Designing a minibinder against an NmrA-like protein

The target is an NmrA-like domain-containing protein from Exiguobacterium, and the sequence used here may be just one of its domains.

Target sequence: MTILVTGFTGNVGLAVGHAMMKRHIPFHAAVVDPAAASEKFGNAFHYRHLDYADISTFSQALKGVDQLFLMYPSQVSTRQFHLFLRYLRFTSVRHIVYLSFKDVPVFPLTPHHTIEKIIQETGIPFTIIRPGYYMQNLNLFMRDDIRFHEQIVTPAGLGKTSMIDIRDIATFVIHCLEHPAPHFNRVYTLHGEEVFGFHEVASLMTLLLGKTIRYTNPSIPFFQMKMVQKGYPKSYVNEVIMLHLPISLGLTKRTNRQFREVTGTEPIPLSQYILDYQAHWEKH

The site is largely helical. It includes the target's I220, a stretch from K234 to K253, a segment from V106 to P111, and a patch around T78. The binder has 68 residues and three helices.

Starting binder: EKFDKKRFKKKAKKYAKKFEKFLKEKVKENKENTDLSEEETEKLIKEFAEVFFEFMLDNPFYFLLDLD

The predicted pose of the binder on its target:
Amino acid sequence: MTILVTGFTGNVGLAVGHAMMKRHIPFHAAVVDPAAASEKFGNAFHYRHLDYADISTFSQALKGVDQLFLMYPSQVSTRQFHLFLRYLRFTSVRHIVYLSFKDVPVFPLTPHHTIEKIIQETGIPFTIIRPGYYMQNLNLFMRDDIRFHEQIVTPAGLGKTSMIDIRDIATFVIHCLEHPAPHFNRVYTLHGEEVFGFHEVASLMTLLLGKTIRYTNPSIPFFQMKMVQKGYPKSYVNEVIMLHLPISLGLTKRTNRQFREVTGTEPIPLSQYILDYQAHWEKH
Amino acid sequence: EKFDKKRFKKKAKKYAKKFEKFLKEKVKENKENTDLSEEETEKLIKEFAEVFFEFMLDNPFYFLLDLD
Repeated sequence: MTILVTGFTGNVGLAVGHAMMKRHIPFHAAVVDPAAASEKFGNAFHYRHLDYADISTFSQALKGVDQLFLMYPSQVSTRQFHLFLRYLRFTSVRHIVYLSFKDVPVFPLTPHHTIEKIIQETGIPFTIIRPGYYMQNLNLFMRDDIRFHEQIVTPAGLGKTSMIDIRDIATFVIHCLEHPAPHFNRVYTLHGEEVFGFHEVASLMTLLLGKTIRYTNPSIPFFQMKMVQKGYPKSYVNEVIMLHLPISLGLTKRTNRQFREVTGTEPIPLSQYILDYQAHWEKH
Repeated sequence: EKFDKKRFKKKAKKYAKKFEKFLKEKVKENKENTDLSEEETEKLIKEFAEVFFEFMLDNPFYFLLDLD
């Protein structure tokens, strides 16, 4: 059994790879540049060259692969990615675990909607995982405002959302790869079991970190201006805004227990995430 | 096959208006889950529709297959 993990250089793919290593589950990591990946992440991983823009890389990257953990990279055109998906029919792949997006039903024009459809049309057994809002957004695009200005700056309005830790997404993915048959042709939406507004997130961080952290609740135009002034590309800023649309409009689903029911374990609470990531909140 | 930027922009504008309508319906269905006034909701939906339109224009090959 050969497992190929794509999106390895991203946050979720790296979490999957590290968790698989810790559990002694063999896998190969698909990367555009194996030499660069080895430099950045070390020699303990088995890299394969895969470039969705170059169909000539597909055969060697997928050679002998039985299970595929698949993510759609936003810098790849949907046409290139759709060709890759259709190519899978001519490979040894017998299970596709696809990391989608929780708001596919709200955003039918997203690439995830079409990708989910094409995966289903391949006839290959699939498991589609629609993760909720990542806790790690706090230590990614929000981190510097929290760390240096003691502010949460994101356009979520007064809406509430459940959150999921990327480490729990990794645990769920691994479970589906280790126990594929019960998960064939299933769609899961992974929520945490807690619901927060961002002023409640700020209050919890204040309590746990012993310093006052505030939620600024910026307007969309102000957030766009601030993020662009920081040097973020406009397209990325708009993607972040769209991520917060369901929350700010009160459209976010509360919780479910799919993570617990499948894995037999409790999802990581937000308080534990905040403490585990304490170095990200400190100026040092 | 040649990308038609003007045709794509016209379709993107149409889908942004559809998205605005869709959001209004979804907010109505979930009215108890928001503290926004009708005016605040309308303004925010228009802002999101504009952001969605810009996002489509910035990512034309991201959306091409589903606009027909």

All structures and outcomes described here are computed, not measured in experiments. In each design, the swapped residues belong to the binder, and the comparison is with the best design so far.

We begin with L36M and F52H. L36, in a loop, rests against the target's L249, while F52, in helix 2, touches its L109 and M242. If these swaps are introduced, predicted binding stays about the same. M36 still reaches L249, and H52 keeps M242 but loses L109, suggesting that this second contact is dispensable. Neither swap is kept.

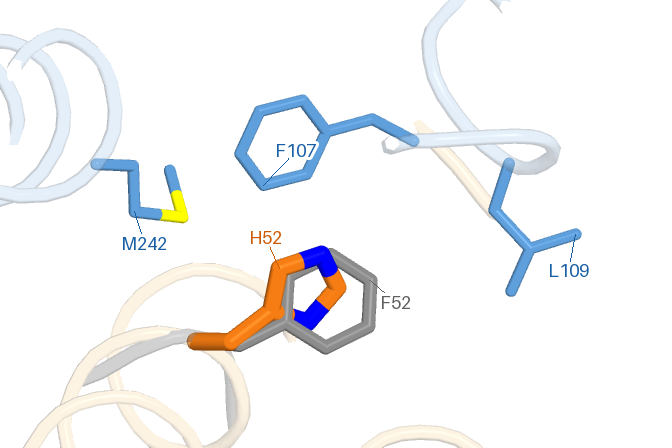
F52H beside the target's F107, L109 and M242, with the old side chain gray, the new one orange and target residues blue. Dashes in these pictures mark polar contacts in a single prediction; the text counts only contacts that most of the models share.

F61D changes a helix 3 residue whose backbone hydrogen-bonds to the target's T78. In this binder, the swap does not alter modelled binding. The aspartate lies against the target's S77 and the hydrogen bond is lost, so the aromatic ring seems to contribute little. F61 stays.

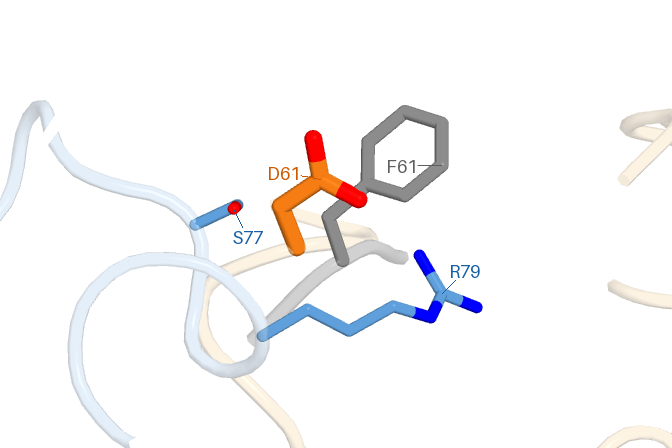
F61D with the target's S77 and R79.

E47H replaces a helix 2 glutamate that only grazes the target's I220. The variant is predicted to lose a great deal of affinity and is dropped. Histidine grazes I220 too, and elsewhere the binder's E54 gains a salt bridge to the target's K234. These contacts do not explain the loss.

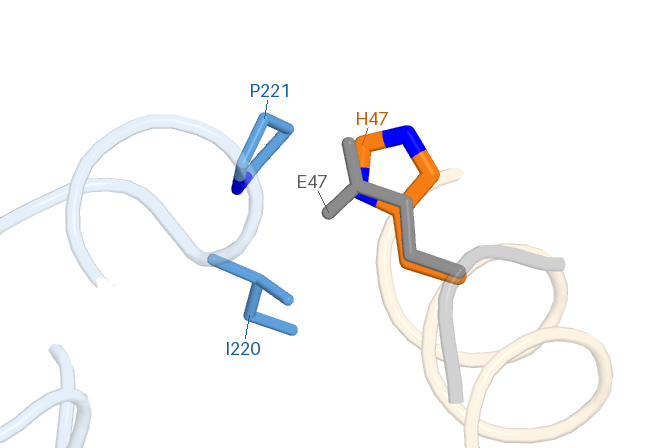
E47H with the target's I220 and P221.

The next design pairs F19Y with F52I. F19, in helix 1, sits against the target's F107, M242 and L245, and F52 against L109 and M242. With both introduced, binding is expected to be about the same. Y19 keeps F107 and hydrogen-bonds to the target's V106 backbone but gives up M242 and L245, while I52 holds only M242. The polar gain may offset the lost packing. The starting design remains the best so far.

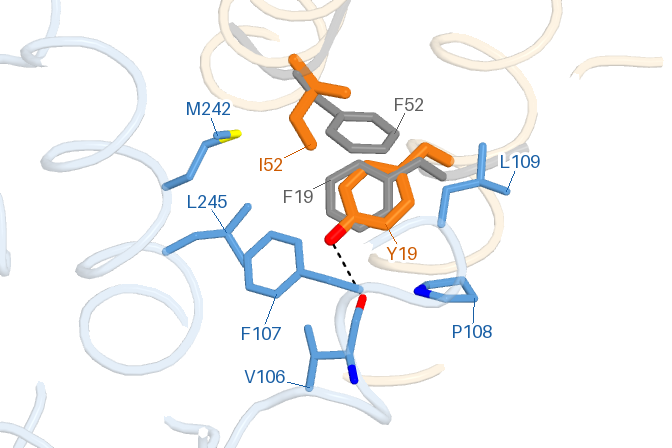
F19Y and F52I with the target's V106, F107, P108, L109, M242 and L245.

F48I changes a helix 2 residue that nestles among the target's I220, I241, L245, S248 and L249. In this binder, it sharply reduces predicted binding. Isoleucine reaches only L245 and L249, and the binder's I45 also loses touch with L249. A shorter, branched side chain probably cannot fill the space a ring occupies, however hydrophobic it is. The swap is discarded.

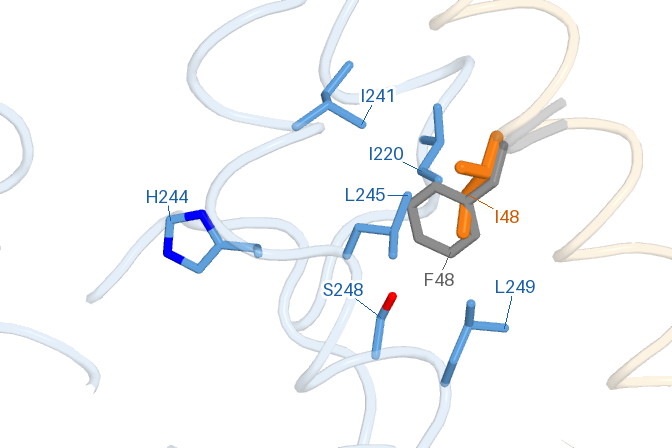
F48I with the target's I220, I241, H244, L245, S248 and L249.

K26N, L44F and L67I come together. K26 brushes the target's L251, L44 leans on its L249, and L67 has no lasting contact. The variant is expected to lose much of its affinity and is set aside. The model cannot place this binder on the target with confidence, so there are no new contacts to read. Crowding by the larger F44 is conceivable, but no single swap can be blamed.

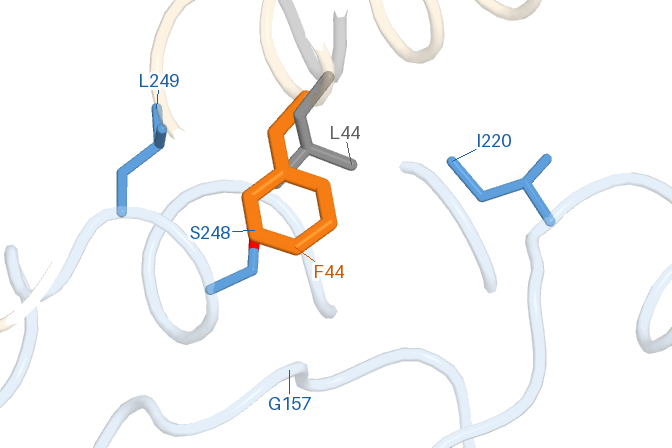
L44F with the target's G157, I220, S248 and L249.

F48Y returns to the ring surrounded by the target's I220, I241, L245, S248 and L249. If it is introduced, computed binding improves. Tyrosine retains the hydrophobic contacts and adds a hydrogen bond to S248. It probably suits this mostly greasy hollow because its ring fills the space while its hydroxyl finds a polar partner. This becomes the best design so far.

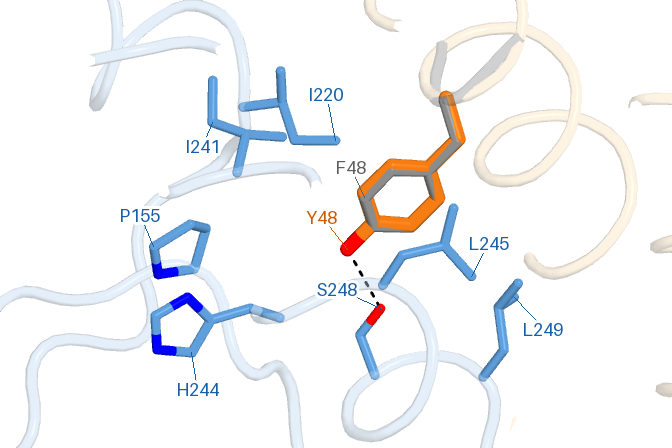
F48Y with the target's P155, I220, I241, H244, L245, S248 and L249.

F22Y, L23M and N33P all fall in helix 1. F22 touches the target's V106, L23 its L245 and L249, and N33 its K253. In this binder, the combination reduces modelled binding. Y22 hydrogen-bonds to the backbone of the target's P105 and V106, M23 trades L249 for V106 and F107, and P33 makes a backbone hydrogen bond to K253. Meanwhile the binder's Y48 loses both its S248 bond and its L249 contact. Disturbing that residue may cost more than the new bonds repay, though the responsible swap is unknown. None is kept.

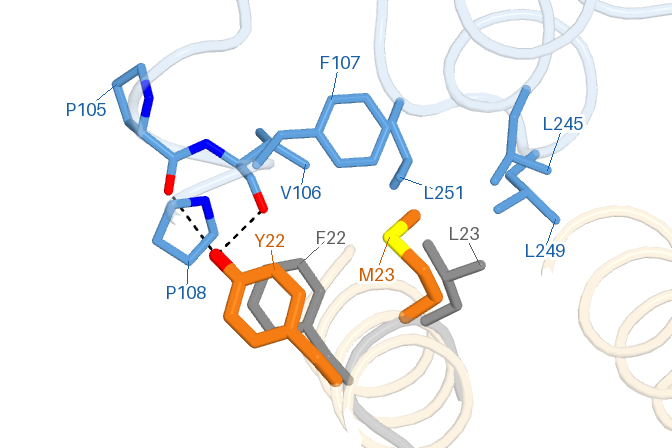
L23M and F22Y with the target's P105, V106, F107, P108, L245, L249 and L251.

K26R alters a lysine that now lies against the target's L251. The variant is predicted to keep the affinity of the best design so far. Arginine touches the same leucine, presumably because both side chains offer a long nonpolar stem. K26 stays.

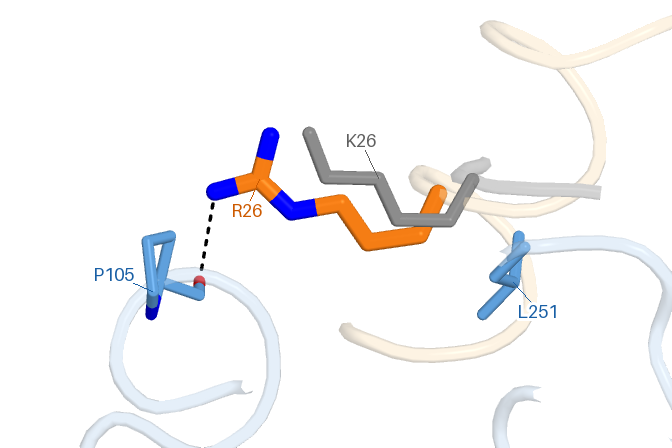
K26R with the target's P105 and L251.

Now consider E54Y, N59F and Y62F. E54 hydrogen-bonds to the target's N238, N59 does so to its S235, and Y62 rests on its Y72 and P111. If all three are introduced, predicted binding weakens greatly. Y54 hardly reaches N238, F59 touches S235 without a hydrogen bond, and F62 only skims Y72, S74 and T78. Aromatic rings are probably poor substitutes for the polar pairings, although the loosened packing at 62 could also matter. The design is dropped.

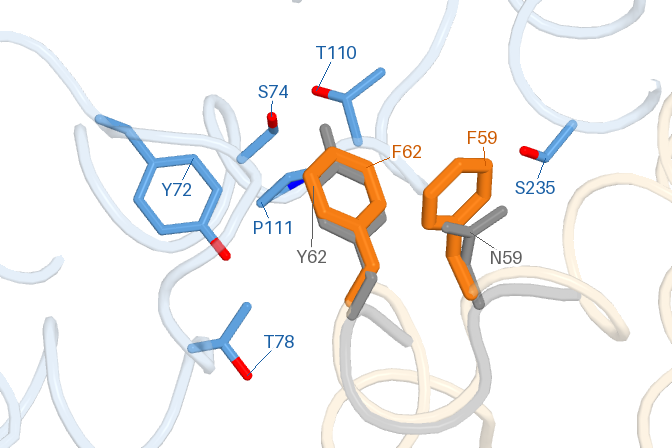
Y62F and N59F with the target's Y72, S74, T78, T110, P111 and S235.

F55L is paired with L64E. F55, in helix 2, meets the target's N238 and E239, whereas L64, in helix 3, has no consistent partner. In this binder, the pair boosts computed binding. L55 sits against S235 and E239, and E64 hydrogen-bonds to the target's T78 and the backbone of R79. Leucine may fit the polar surface more easily than a ring, and glutamate puts an idle position to use, but their effects cannot be separated. Both join Y48 in the best design so far.

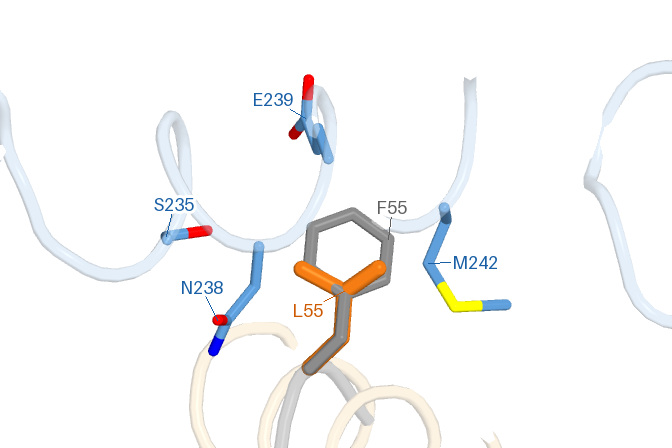
F55L with the target's S235, N238, E239 and M242.

E25K and F61G follow. E25 makes no regular contact with the target, and F61 shares a backbone-to-backbone hydrogen bond with its T78. The variant is expected to keep about the same affinity. K25 likewise finds no partner, and G61 preserves the bond, which needs no side chain. As with F61D, the ring appears optional. Neither swap is carried forward.

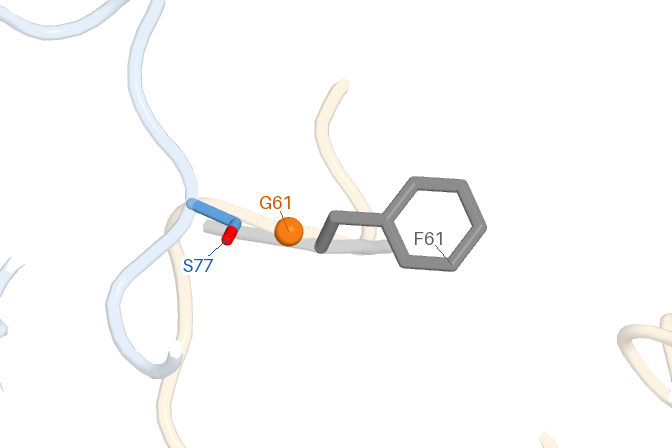
F61G with the target's S77.

T41A, F52L and D66L are made together. T41 and D66 lack stable target contacts, and F52 touches the target's L109 and M242. If these swaps are introduced, binding is predicted to improve. A41 just brushes the target's L249, L52 keeps M242, and L66 settles against L109 and T110, although the binder's E64 lets go of T78. Leucine at 66 may cover hydrophobic surface that aspartate could not, including the L109 that position 52 vacates, but no variant isolates it. All three enter the best design so far.

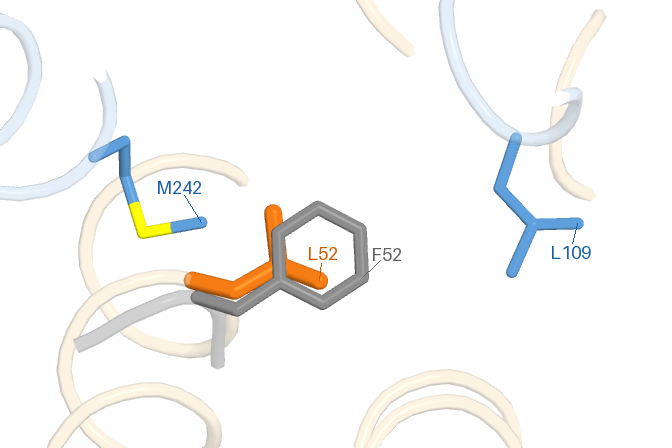
F52L with the target's L109 and M242.

E47Q revisits the glutamate, which lightly touches the target's I220 and P221. In this binder, the swap leaves modelled binding essentially unchanged and is not kept. Glutamine lies against I220. Since it too removes the negative charge, charge loss alone is unlikely to explain E47H; histidine's shape may matter, though the binder background also differs.

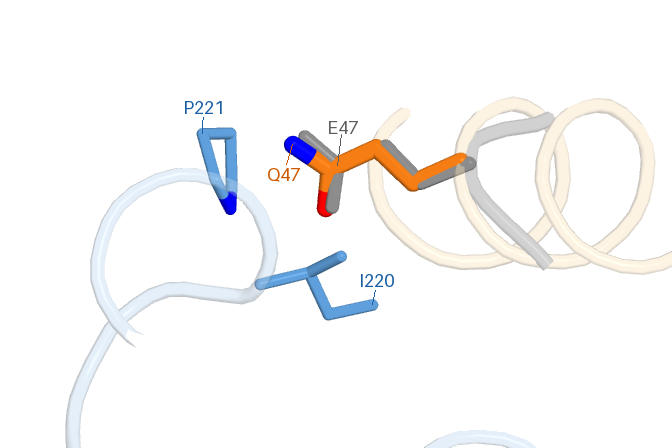
E47Q with the target's I220 and P221.

The best design overall carries T41A, F48Y, F52L, F55L, L64E and D66L. It is predicted to bind far better than the start, and its interface is modelled with confidence.

Final binder: EKFDKKRFKKKAKKYAKKFEKFLKEKVKENKENTDLSEEEAEKLIKEYAEVLFELMLDNPFYFELLLD

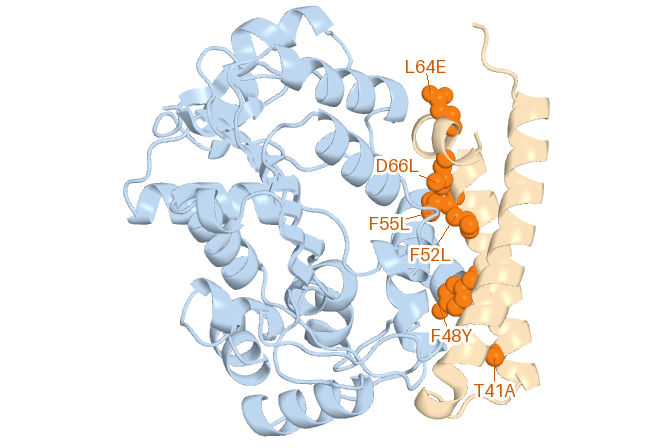
The final complex, with the target pale blue, the binder pale orange and side chains that differ from the start as orange spheres.

For this target, the predictions favor a hydrophobic core with polar partners at its edges. The clearest preference is at binder position 48, for a tyrosine that fills the hollow among the target's I220, I241, L245 and L249 and bonds to S248. Around it, the binder's F19, F22, L23, L44 and V51 cover nonpolar target surface from V106 and F107 across to M242 and L249. The favored combinations put leucine at 52, 55 and 66, the last against the target's L109. At the edges, the binder's E54, N59 and E64 pair with the target's K234, S235 and R79 in the final model, and Y62 rests on Y72 and P111.

Binder positions 52 and 61 appear tolerant of varied side chains. The predictions argue against isoleucine at 48 and histidine at 47. They also disfavor, as groups, E54Y with N59F and Y62F, K26N with L44F and L67I, and F22Y with L23M and N33P, a combination whose new hydrogen bonds come with a disturbed Y48.